# Antibody substitutions against a Streptomycetaceae divalent cation tolerance protein

This site on the divalent cation tolerance protein from Streptomycetaceae posed a problem of mixed charge. Its helices placed acidic and basic side chains among small nonpolar ones, while the adjoining loops were rich in aspartate. An antibody had to cover that surface without burying polar groups unpartnered.

Target sequence: MSDEARILTVLTTTDDEAKARELAAGAIRQRVAACAQISAPVTSVYRWEGEVQSDPEWQVLFKTGEARYDDLEAYIRQAHDYDVPEIIATRVVRGGADYLAWVVEETSAPGT

Starting antibody Fv: VH: EVQLVESGGGLVQPGGSLRLSCAASGFTFSDYAMHWVRQAPGKGLEWVAATSTEFDKTTYADSVKGRFTISADTSKNTAYLQMNSLRAEDTAVYYCARSFFFTLPNFDYWGQGTLVTVSS VL: DIQMTQSPSSLSASVGDRVTITCRASQSVRKAVAWYQQKPGKAPKLLIYSSTTLQSGVPSRFSGSRSGTDFTLTISSLQPEDFATYYCQQYRSGTTFGQGTKVEIK

The predicted pose of the binder on its target:
């Protein structure tokens, strides 16, 4: 068990379910995340260009090793069409040891 | 390195059929969406069709729906365009191109194209 | 469908000139615009994606910018190899190309 492995959850949103699915699948294939969860549609309320907006969005929550954060962020930016995409990370302060180890393994280069 | 090689172009009569192939190498084929983009002589670029094997999805330009079928064979790293009921306005150089994303496609690599001429 | 209106349709310039090509989207495409260079008899080559991001291997004299639905490709100092036709592309909803801008030697 790695006591020094730090895990992040990374949240982003997109305006289309097919975009969310493609974003999630690609991150797993690229091994920049171990897991991605796609929400049911949410209603996002925010101010943009002086106007209050209310739009449906899909959240995508990634689990990844902290060492992969920059690669994951670059991947998300490449996949996003938003001017200012939501990309925020939260540290996992505690978790099930087997699960955290699995996240590290799946975000490592094969054969390490 | 990354290569896309089109083949199967030629002269065909109106109402005829033709099948184009795009042989891919130098990348993991199933990670990319494959596209056909055409250019009539002296004209601009027109997107034709796309396929994603990962998501089992295809999309078509309205001008070719019902006449053209895009497909891919991941075991051969090859995309295809079956063109039926060809018309004179389908005369173009047909390029194969790839995009990393199917839903937000920009084309980082293109083949050199294959000429399709539809003429009596 | 989202139309991309490109201007000018052609321009003449000298080596060393600053060249600006514009493309206007008929509705919002956010940042989902790419720019391509095409030389006669050759396939297009990707220069810029996401409006402003330079593709790997493309010289830094190329840049992209955006203001609302107006997109601009700039060549800061035109080189002999830059005489070509340039296309913009939106890829937010389906995909459509501008009609092209031919850059010719003066």
């Amino acid at each position: 068990m790695s006591d020094e492995a730090r895990i992040l959850t990374v949240l982003t949103t997109t305006d289309d379910e097919a975009k969310a699915r493609e974003l999630a699948a690609g991150a797993i294939r690229q091994r920049v995340a171990a897991c991605a969860q796609i929400s049911a549609p949410v209603t996002s309320v925010y101010r943009w260009e002086g106007e209050v907006q209310s739009d449906p969005e899909w959240q995508v929550l990634f689990k990844t090793g902290e060492a992969r954060y920059d690669d994951l962020e670059a991947y998300i930016r490449q996949a996003h069409d938003y001017d200012v995409p939501e990309i925020i990370a939260t540290r996992v302060v505690r978790g099930g040891a087997d699960y955290l180890a699995w996240v590290v393994e799946e975000t490592s280069a094969p054969g390490t | 390195e990354v290569q896309l090689v089109e083949s199967g172009g030629g002269l065909v009569q109106p109402g005829g059929s033709l099948r184009l192939s795009c042989a891919a190498s130098g990348f993991t084929f199933s990670d990319y969406a494959m596209h056909w983009v055409r250019q009539a002589p002296g004209k601009g670029l027109e997107w034709v069709a796309a396929t994603s094997t990962e998501f089992d999805k295809t999309t078509y330009a309205d001008s070719v729906k019902g006449r053209f079928t895009i497909s891919a064979d991941t075991s051969k790293n090859t995309a295809y365009l079956q063109m039926n009921s060809l018309r004179a306005e389908d005369t173009a150089v047909y390029y194969c191109a790839r995009s990393f994303f199917f839903t937000l496609p920009n084309f980082d690599y293109w083949g050199q194209g294959t000429l399709v001429t539809v003429s009596s | 469908d989202i139309q991309m209106t490109q201007s000018p349709s052609s321009l003449s310039a000298s080596v060393g000139d600053r060249v600006t090509i514009t493309c206007r989207a008929s509705q919002s495409v956010r940042k989902a615009v790419a720019w391509y260079q095409q030389k006669p008899g050759k396939a297009p080559k990707l220069l810029i994606y996401s409006s402003t991001t330079l593709q790997s291997g493309v010289p830094s004299r190329f840049s992209g910018s955006r203001s609302g639905t107006d997109f601009t490709l700039t060549i800061s100092s035109l080189q002999p190899e830059d005489f070509a036709t340039y296309y913009c592309q939106q890829y937010r909803s389906g995909t459509t190309f501008g009609q092209g801008t031919k850059v010719e030697i003066k």

Numbering runs sequentially along each chain. All structures and outcomes were computed, with predicted complexes judged at their interface, and nothing was measured.

In the starting design, heavy-chain CDR-H3 lay across the helices around target Glu22, while heavy-chain Asp31 and Glu54 paired with target Arg29. Light-chain arginines met target Asp15, Asp81 and Asp83. This design served as the first lead.

## Light-chain A32V

Predicted affinity for the light-chain A32V variant went up. In CDR-L1, alanine had hardly reached target Asp81, whereas valine rested against it, probably filling spare room. Light-chain Lys31 gained a hydrogen bond to the target His80 backbone, although heavy-chain Phe100 lost contact with target Tyr75. This variant became the current lead.

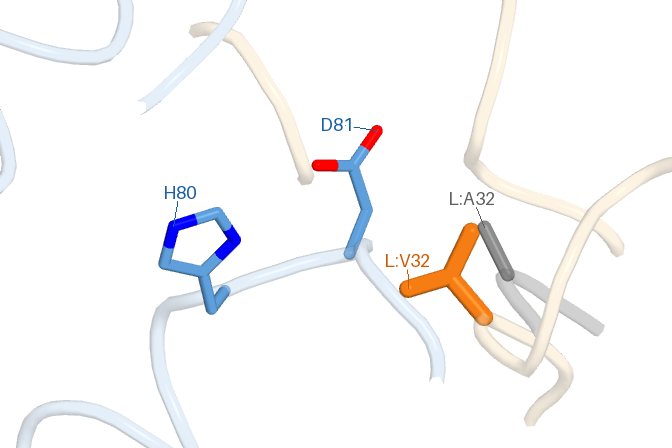
Light-chain A32V beside target His80 and Asp81, with the old side chain gray, the new one orange and target residues blue. Each close-up shows one of several predicted models, with close polar atoms joined by dashes; a bond that most other predictions lack is treated as absent in the text.

## Light-chain R30P

With light-chain R30P, binding was likely to be poorer than the current lead's. Arginine had formed salt bridges with target Asp15 and Asp81 and lain against Tyr82. Proline only grazed Asp81 and Asp83. Light-chain Arg92 took up the salt bridges, but also the unfavorable proximity to target Lys19, and apparently could not compensate. Arg30 stayed.

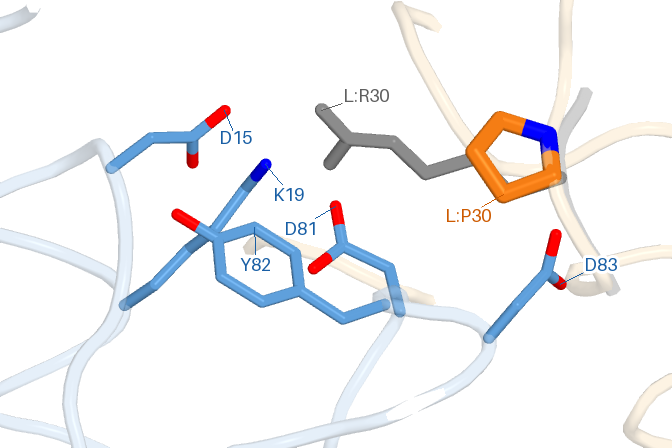
Light-chain R30P with target Asp15, Lys19, Asp81, Tyr82 and Asp83.

## Heavy-chain K57L

With heavy-chain K57L installed, the antibody was predicted to be an equivalent binder. This CDR-H2 lysine had no consistent target partner, and leucine merely brushed Ala18, suggesting a peripheral position. The substitution was not kept.

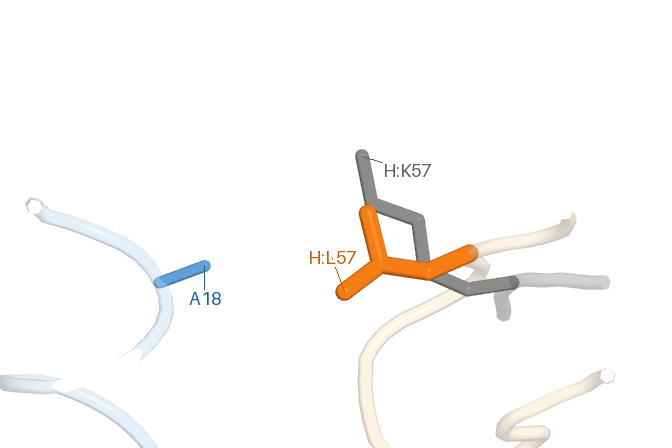
Heavy-chain K57L near target Ala18.

## Heavy-chain F102I and L104I, light-chain Y49L

Together, heavy-chain F102I and L104I and light-chain Y49L were unfavorable for predicted binding. Ile102 preserved the backbone hydrogen bond to target Glu22. However, Ile104 lost leucine's close fit against target Lys19 and Asp81, and framework Leu49 largely gave up tyrosine's contact with target Gln78. The light-chain Lys31 bond to target His80 also disappeared. Looser packing plausibly explained the decline, and the set was dropped.

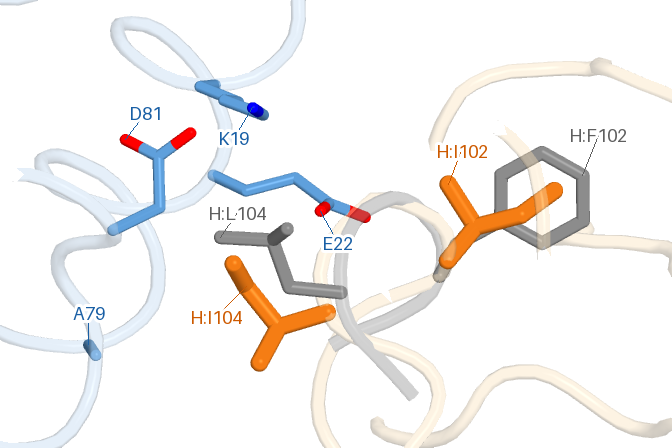
Heavy-chain L104I and F102I with target Lys19, Glu22, Ala79 and Asp81.

## Heavy-chain D31L and L104F, light-chain V32H

The computed effect of heavy-chain D31L and L104F with light-chain V32H was strongly unfavorable. The complex could not be modelled reliably, leaving the new contacts unknown. The substitutions removed a salt bridge to target Arg29 and enlarged two side chains beside target Asp81, where crowding was possible. None was retained.

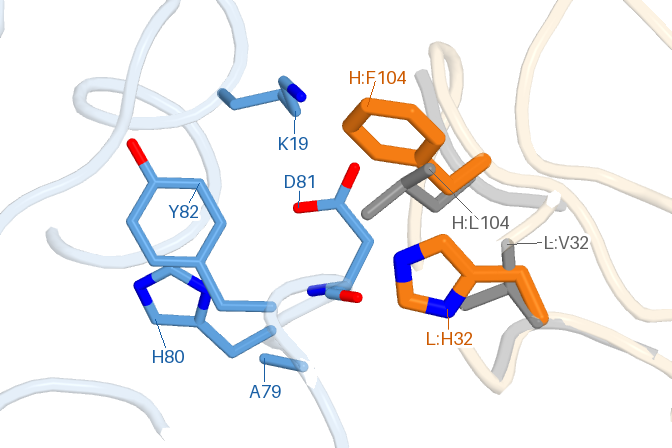
Heavy-chain L104F and light-chain V32H overlaid on the earlier pose, with target Lys19, Ala79, His80, Asp81 and Tyr82.

## Heavy-chain D31W, E54L and T103S

Predicted affinity fell sharply for the heavy-chain D31W, E54L and T103S variant. Both salt bridges to target Arg29 vanished, and the antibody shifted position. Ser103 held none of threonine's contacts with target Ala18 and Glu22. Removing both acidic partners of Arg29 may have loosened the arrangement. The current lead stood.

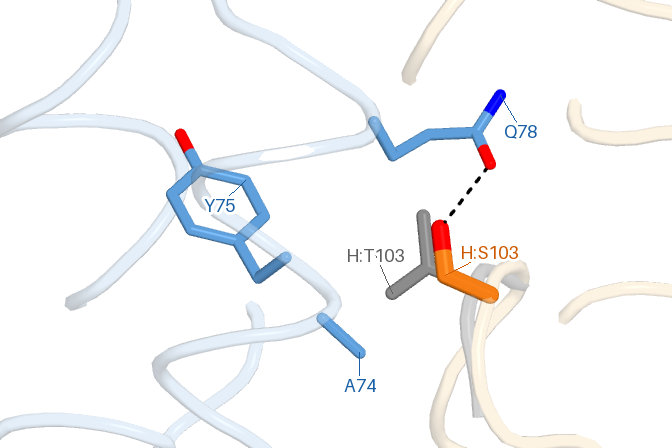
Heavy-chain T103S, with the old binder overlaid on the new pose, near target Ala74, Tyr75 and Gln78.

## Heavy-chain D31W and F102L, light-chain Y49I

With heavy-chain D31W and F102L and light-chain Y49I, binding was expected to be better. In CDR-H1, Trp31 gave up aspartate's polar bonds but lay against target Arg29, a pairing that suits an aromatic ring, and this time heavy-chain Glu54 remained. Leu102 kept the backbone bond to target Glu22, Ile49 maintained contact with target Gln78, and heavy-chain Phe101 newly reached target Leu23. The gain could not be assigned to one substitution, and all three entered the current lead.

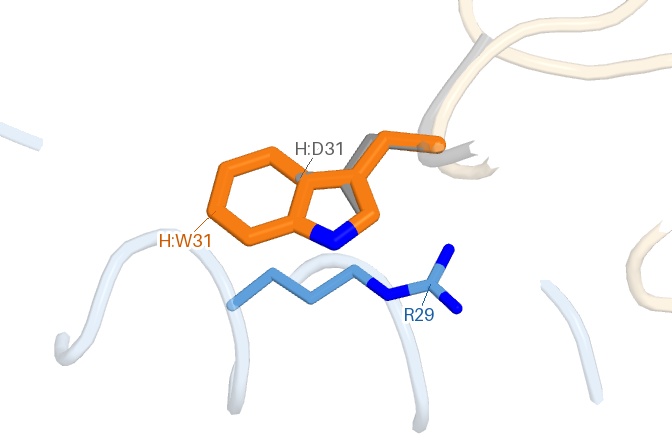
Heavy-chain D31W beside target Arg29.

## Heavy-chain F55M

Carrying heavy-chain F55M, the antibody was modelled as a comparable binder. Phenylalanine in CDR-H2 had covered target Arg21 and Glu22, while flexible methionine found no lasting contact. The ring's contribution therefore seemed modest. Phe55 remained in the current lead.

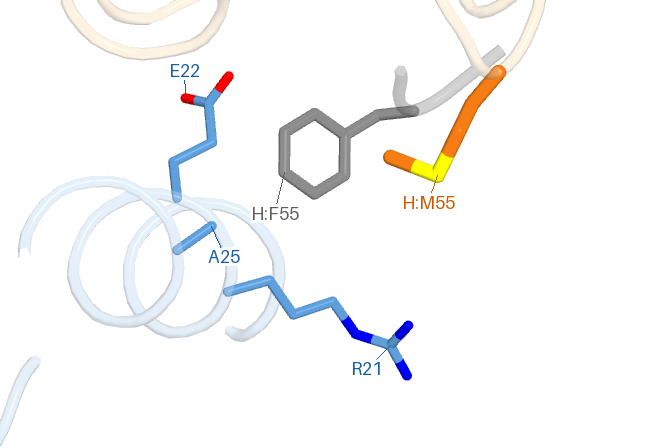
Heavy-chain F55M with target Arg21, Glu22 and Ala25.

## Heavy-chain L104F

Heavy-chain L104F alone was unfavorable for predicted binding. Phenylalanine touched target Lys19 and Asp81 just as leucine had, so the contacts did not explain the loss. Leucine's shape may simply have fitted better, consistent with the earlier variants here, and it was kept.

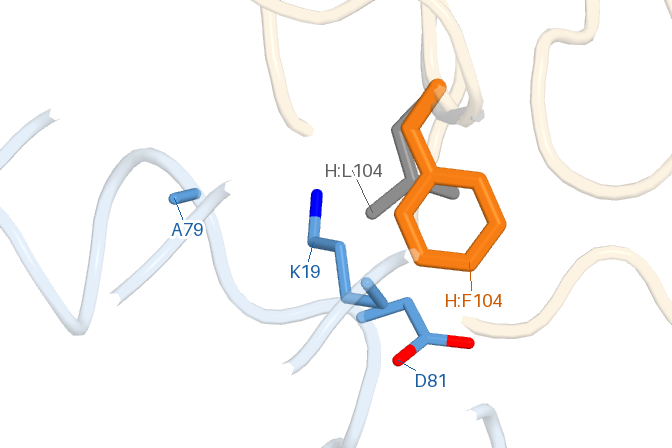
Heavy-chain L104F with target Lys19, Ala79 and Asp81.

## Heavy-chain S30D, L102F and T103S

For heavy-chain S30D, L102F and T103S, the computed effect was roughly neutral. Asp30, like serine, only skimmed target Arg29, and Phe102 retained the backbone bond to target Glu22. Ser103 kept threonine's hydrogen bonds to Glu22 but lost its packing against target Ala18, Lys19 and Glu22, while heavy-chain Phe101 left target Leu23. The hydroxyl thus appeared more important than threonine's methyl group. The current lead was unchanged.

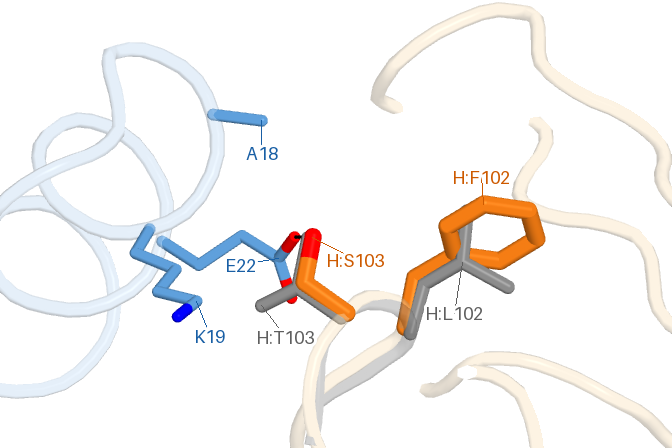
Heavy-chain T103S and L102F with target Ala18, Lys19 and Glu22.

## Heavy-chain W31Q and L102N, light-chain K31N

Predicted affinity dropped steeply with heavy-chain W31Q and L102N and light-chain K31N. No dependable binding geometry emerged. Lys31 had hydrogen-bonded to the backbone of target Arg77 and His80, which shorter asparagine might not reach, and the ring against target Arg29 was also gone. The cause remained unresolved, and the variant was discarded.

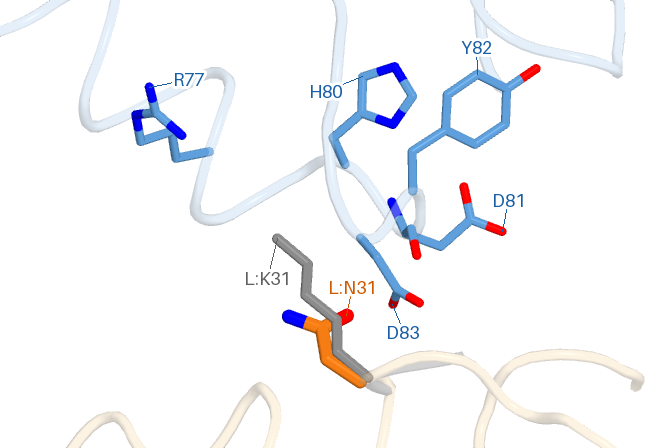
Light-chain K31N overlaid on the earlier pose, with target Arg77, His80, Asp81, Tyr82 and Asp83.

## Heavy-chain W31D and F55R, light-chain K31L

With heavy-chain W31D and F55R and light-chain K31L, binding was likely to be much poorer. Asp31 restored its salt bridge to target Arg29, but Arg55 failed to engage target Arg21 and Glu22, and heavy-chain Phe101 lost target Leu23. Light-chain Leu31 rested on target Asp81 and Tyr82 with none of lysine's hydrogen bonds. Both variants lacking this lysine fared badly, suggesting that it mattered, although neither isolated it. The set was rejected.

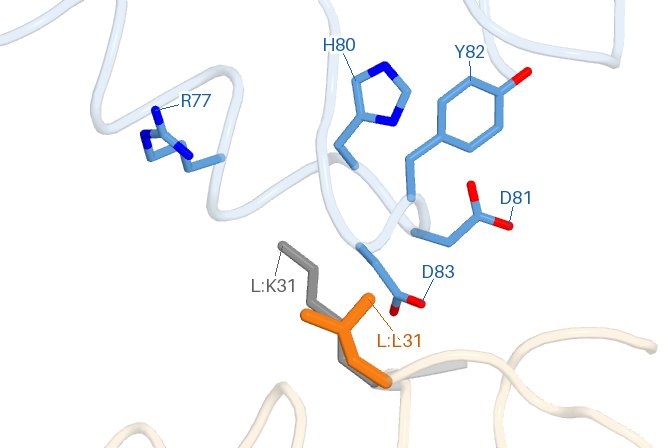
Light-chain K31L with target Arg77, His80, Asp81, Tyr82 and Asp83.

## Heavy-chain F101I and L102Y, light-chain R92Y

With heavy-chain F101I and L102Y and light-chain R92Y installed, the antibody was predicted to be far inferior. Its placement on the target became uncertain. Phe101 had nestled among target Glu22, Leu23, Tyr75 and Ala79, a space isoleucine might fill poorly, whereas Arg92 had made little contact. Tyr102 could also have contributed. Nothing was carried forward.

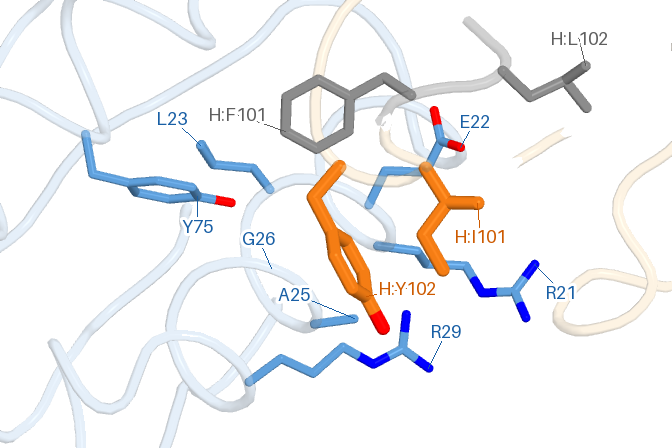
Heavy-chain L102Y and F101I overlaid on the earlier pose, with target residues including Glu22, Leu23, Arg29 and Tyr75.

## Heavy-chain F100S and T103R, light-chain R92N

Heavy-chain F100S and T103R with light-chain R92N were highly unfavorable for predicted binding. The modelling gave no trustworthy complex. Serine removed the ring covering target Gly26 and Gln30, while arginine replaced a compact hydrogen-bond partner of target Glu22 with a long cation near Lys19. Either change could have been disruptive, and the current lead was retained.

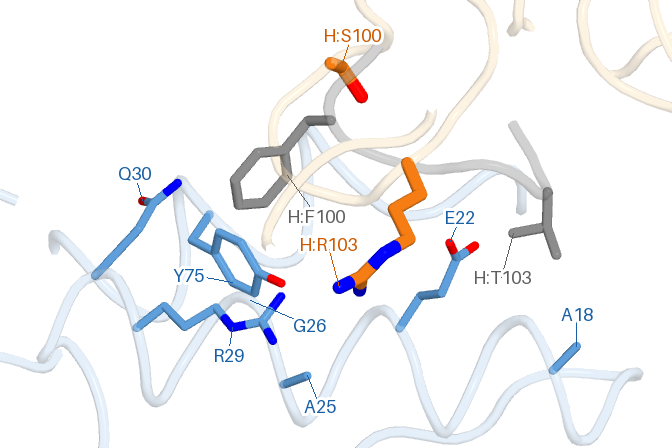
Heavy-chain T103R and F100S overlaid on the earlier pose, with target residues including Ala18, Glu22, Gly26 and Gln30.

## Heavy-chain F55L, F101H and L102S

The computed effect of heavy-chain F55L, F101H and L102S was favorable. His101 preserved phenylalanine's packing and added hydrogen bonds to target Tyr75 and the Glu22 backbone. Ser102 supplemented its backbone bond to Glu22 with one from its hydroxyl. Leu55 covered target Ala18 as well as Arg21 and Glu22, and heavy-chain Glu54 gained a backbone hydrogen bond to Arg21. Adding polar partners without sacrificing packing probably helped, though individual contributions were not separated. All three were kept.

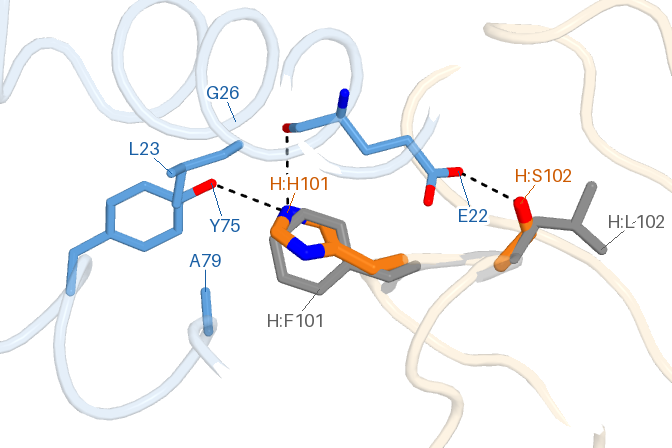
Heavy-chain F101H and L102S with target Glu22, Leu23, Gly26, Tyr75 and Ala79.

## The resulting design and the target's preferences

That variant was the best overall, with a confidently modelled interface and far better predicted binding than the start. It carried heavy-chain D31W, F55L, F101H and F102S, and light-chain A32V and Y49I.

Final sequence: VH: EVQLVESGGGLVQPGGSLRLSCAASGFTFSWYAMHWVRQAPGKGLEWVAATSTELDKTTYADSVKGRFTISADTSKNTAYLQMNSLRAEDTAVYYCARSFHSTLPNFDYWGQGTLVTVSS VL: DIQMTQSPSSLSASVGDRVTITCRASQSVRKVVAWYQQKPGKAPKLLIISSTTLQSGVPSRFSGSRSGTDFTLTISSLQPEDFATYYCQQYRSGTTFGQGTKVEIK

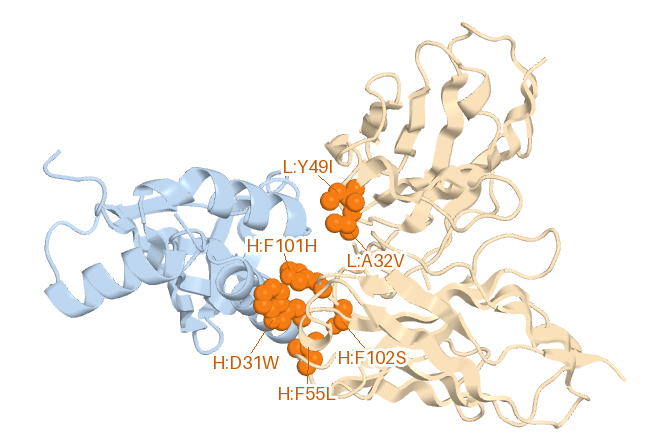
The whole final complex, with the target pale blue, the binder pale orange and side chains that differ from the start as orange spheres.

The predictions favored building around target Glu22, with a ring capable of hydrogen bonding at heavy-chain 101 and small hydroxyl side chains at 102 and 103. The best design flanked these with phenylalanine at heavy-chain 100 and leucines at 55 and 104, and met target Arg29 with heavy-chain Trp31 and Glu54. At the acidic loops, the predictions favored light-chain Arg30 and Lys31, with valine at 32 against target Asp81 and light-chain Arg66 left paired with target Asp83.

The clearest substitutions to avoid were proline at light-chain 30 and phenylalanine at heavy-chain 104. Combined variants also argued, less directly, against replacing light-chain Lys31, removing the rings at heavy-chain 100 or 101, putting arginine at heavy-chain 103, or stripping both acidic partners from target Arg29.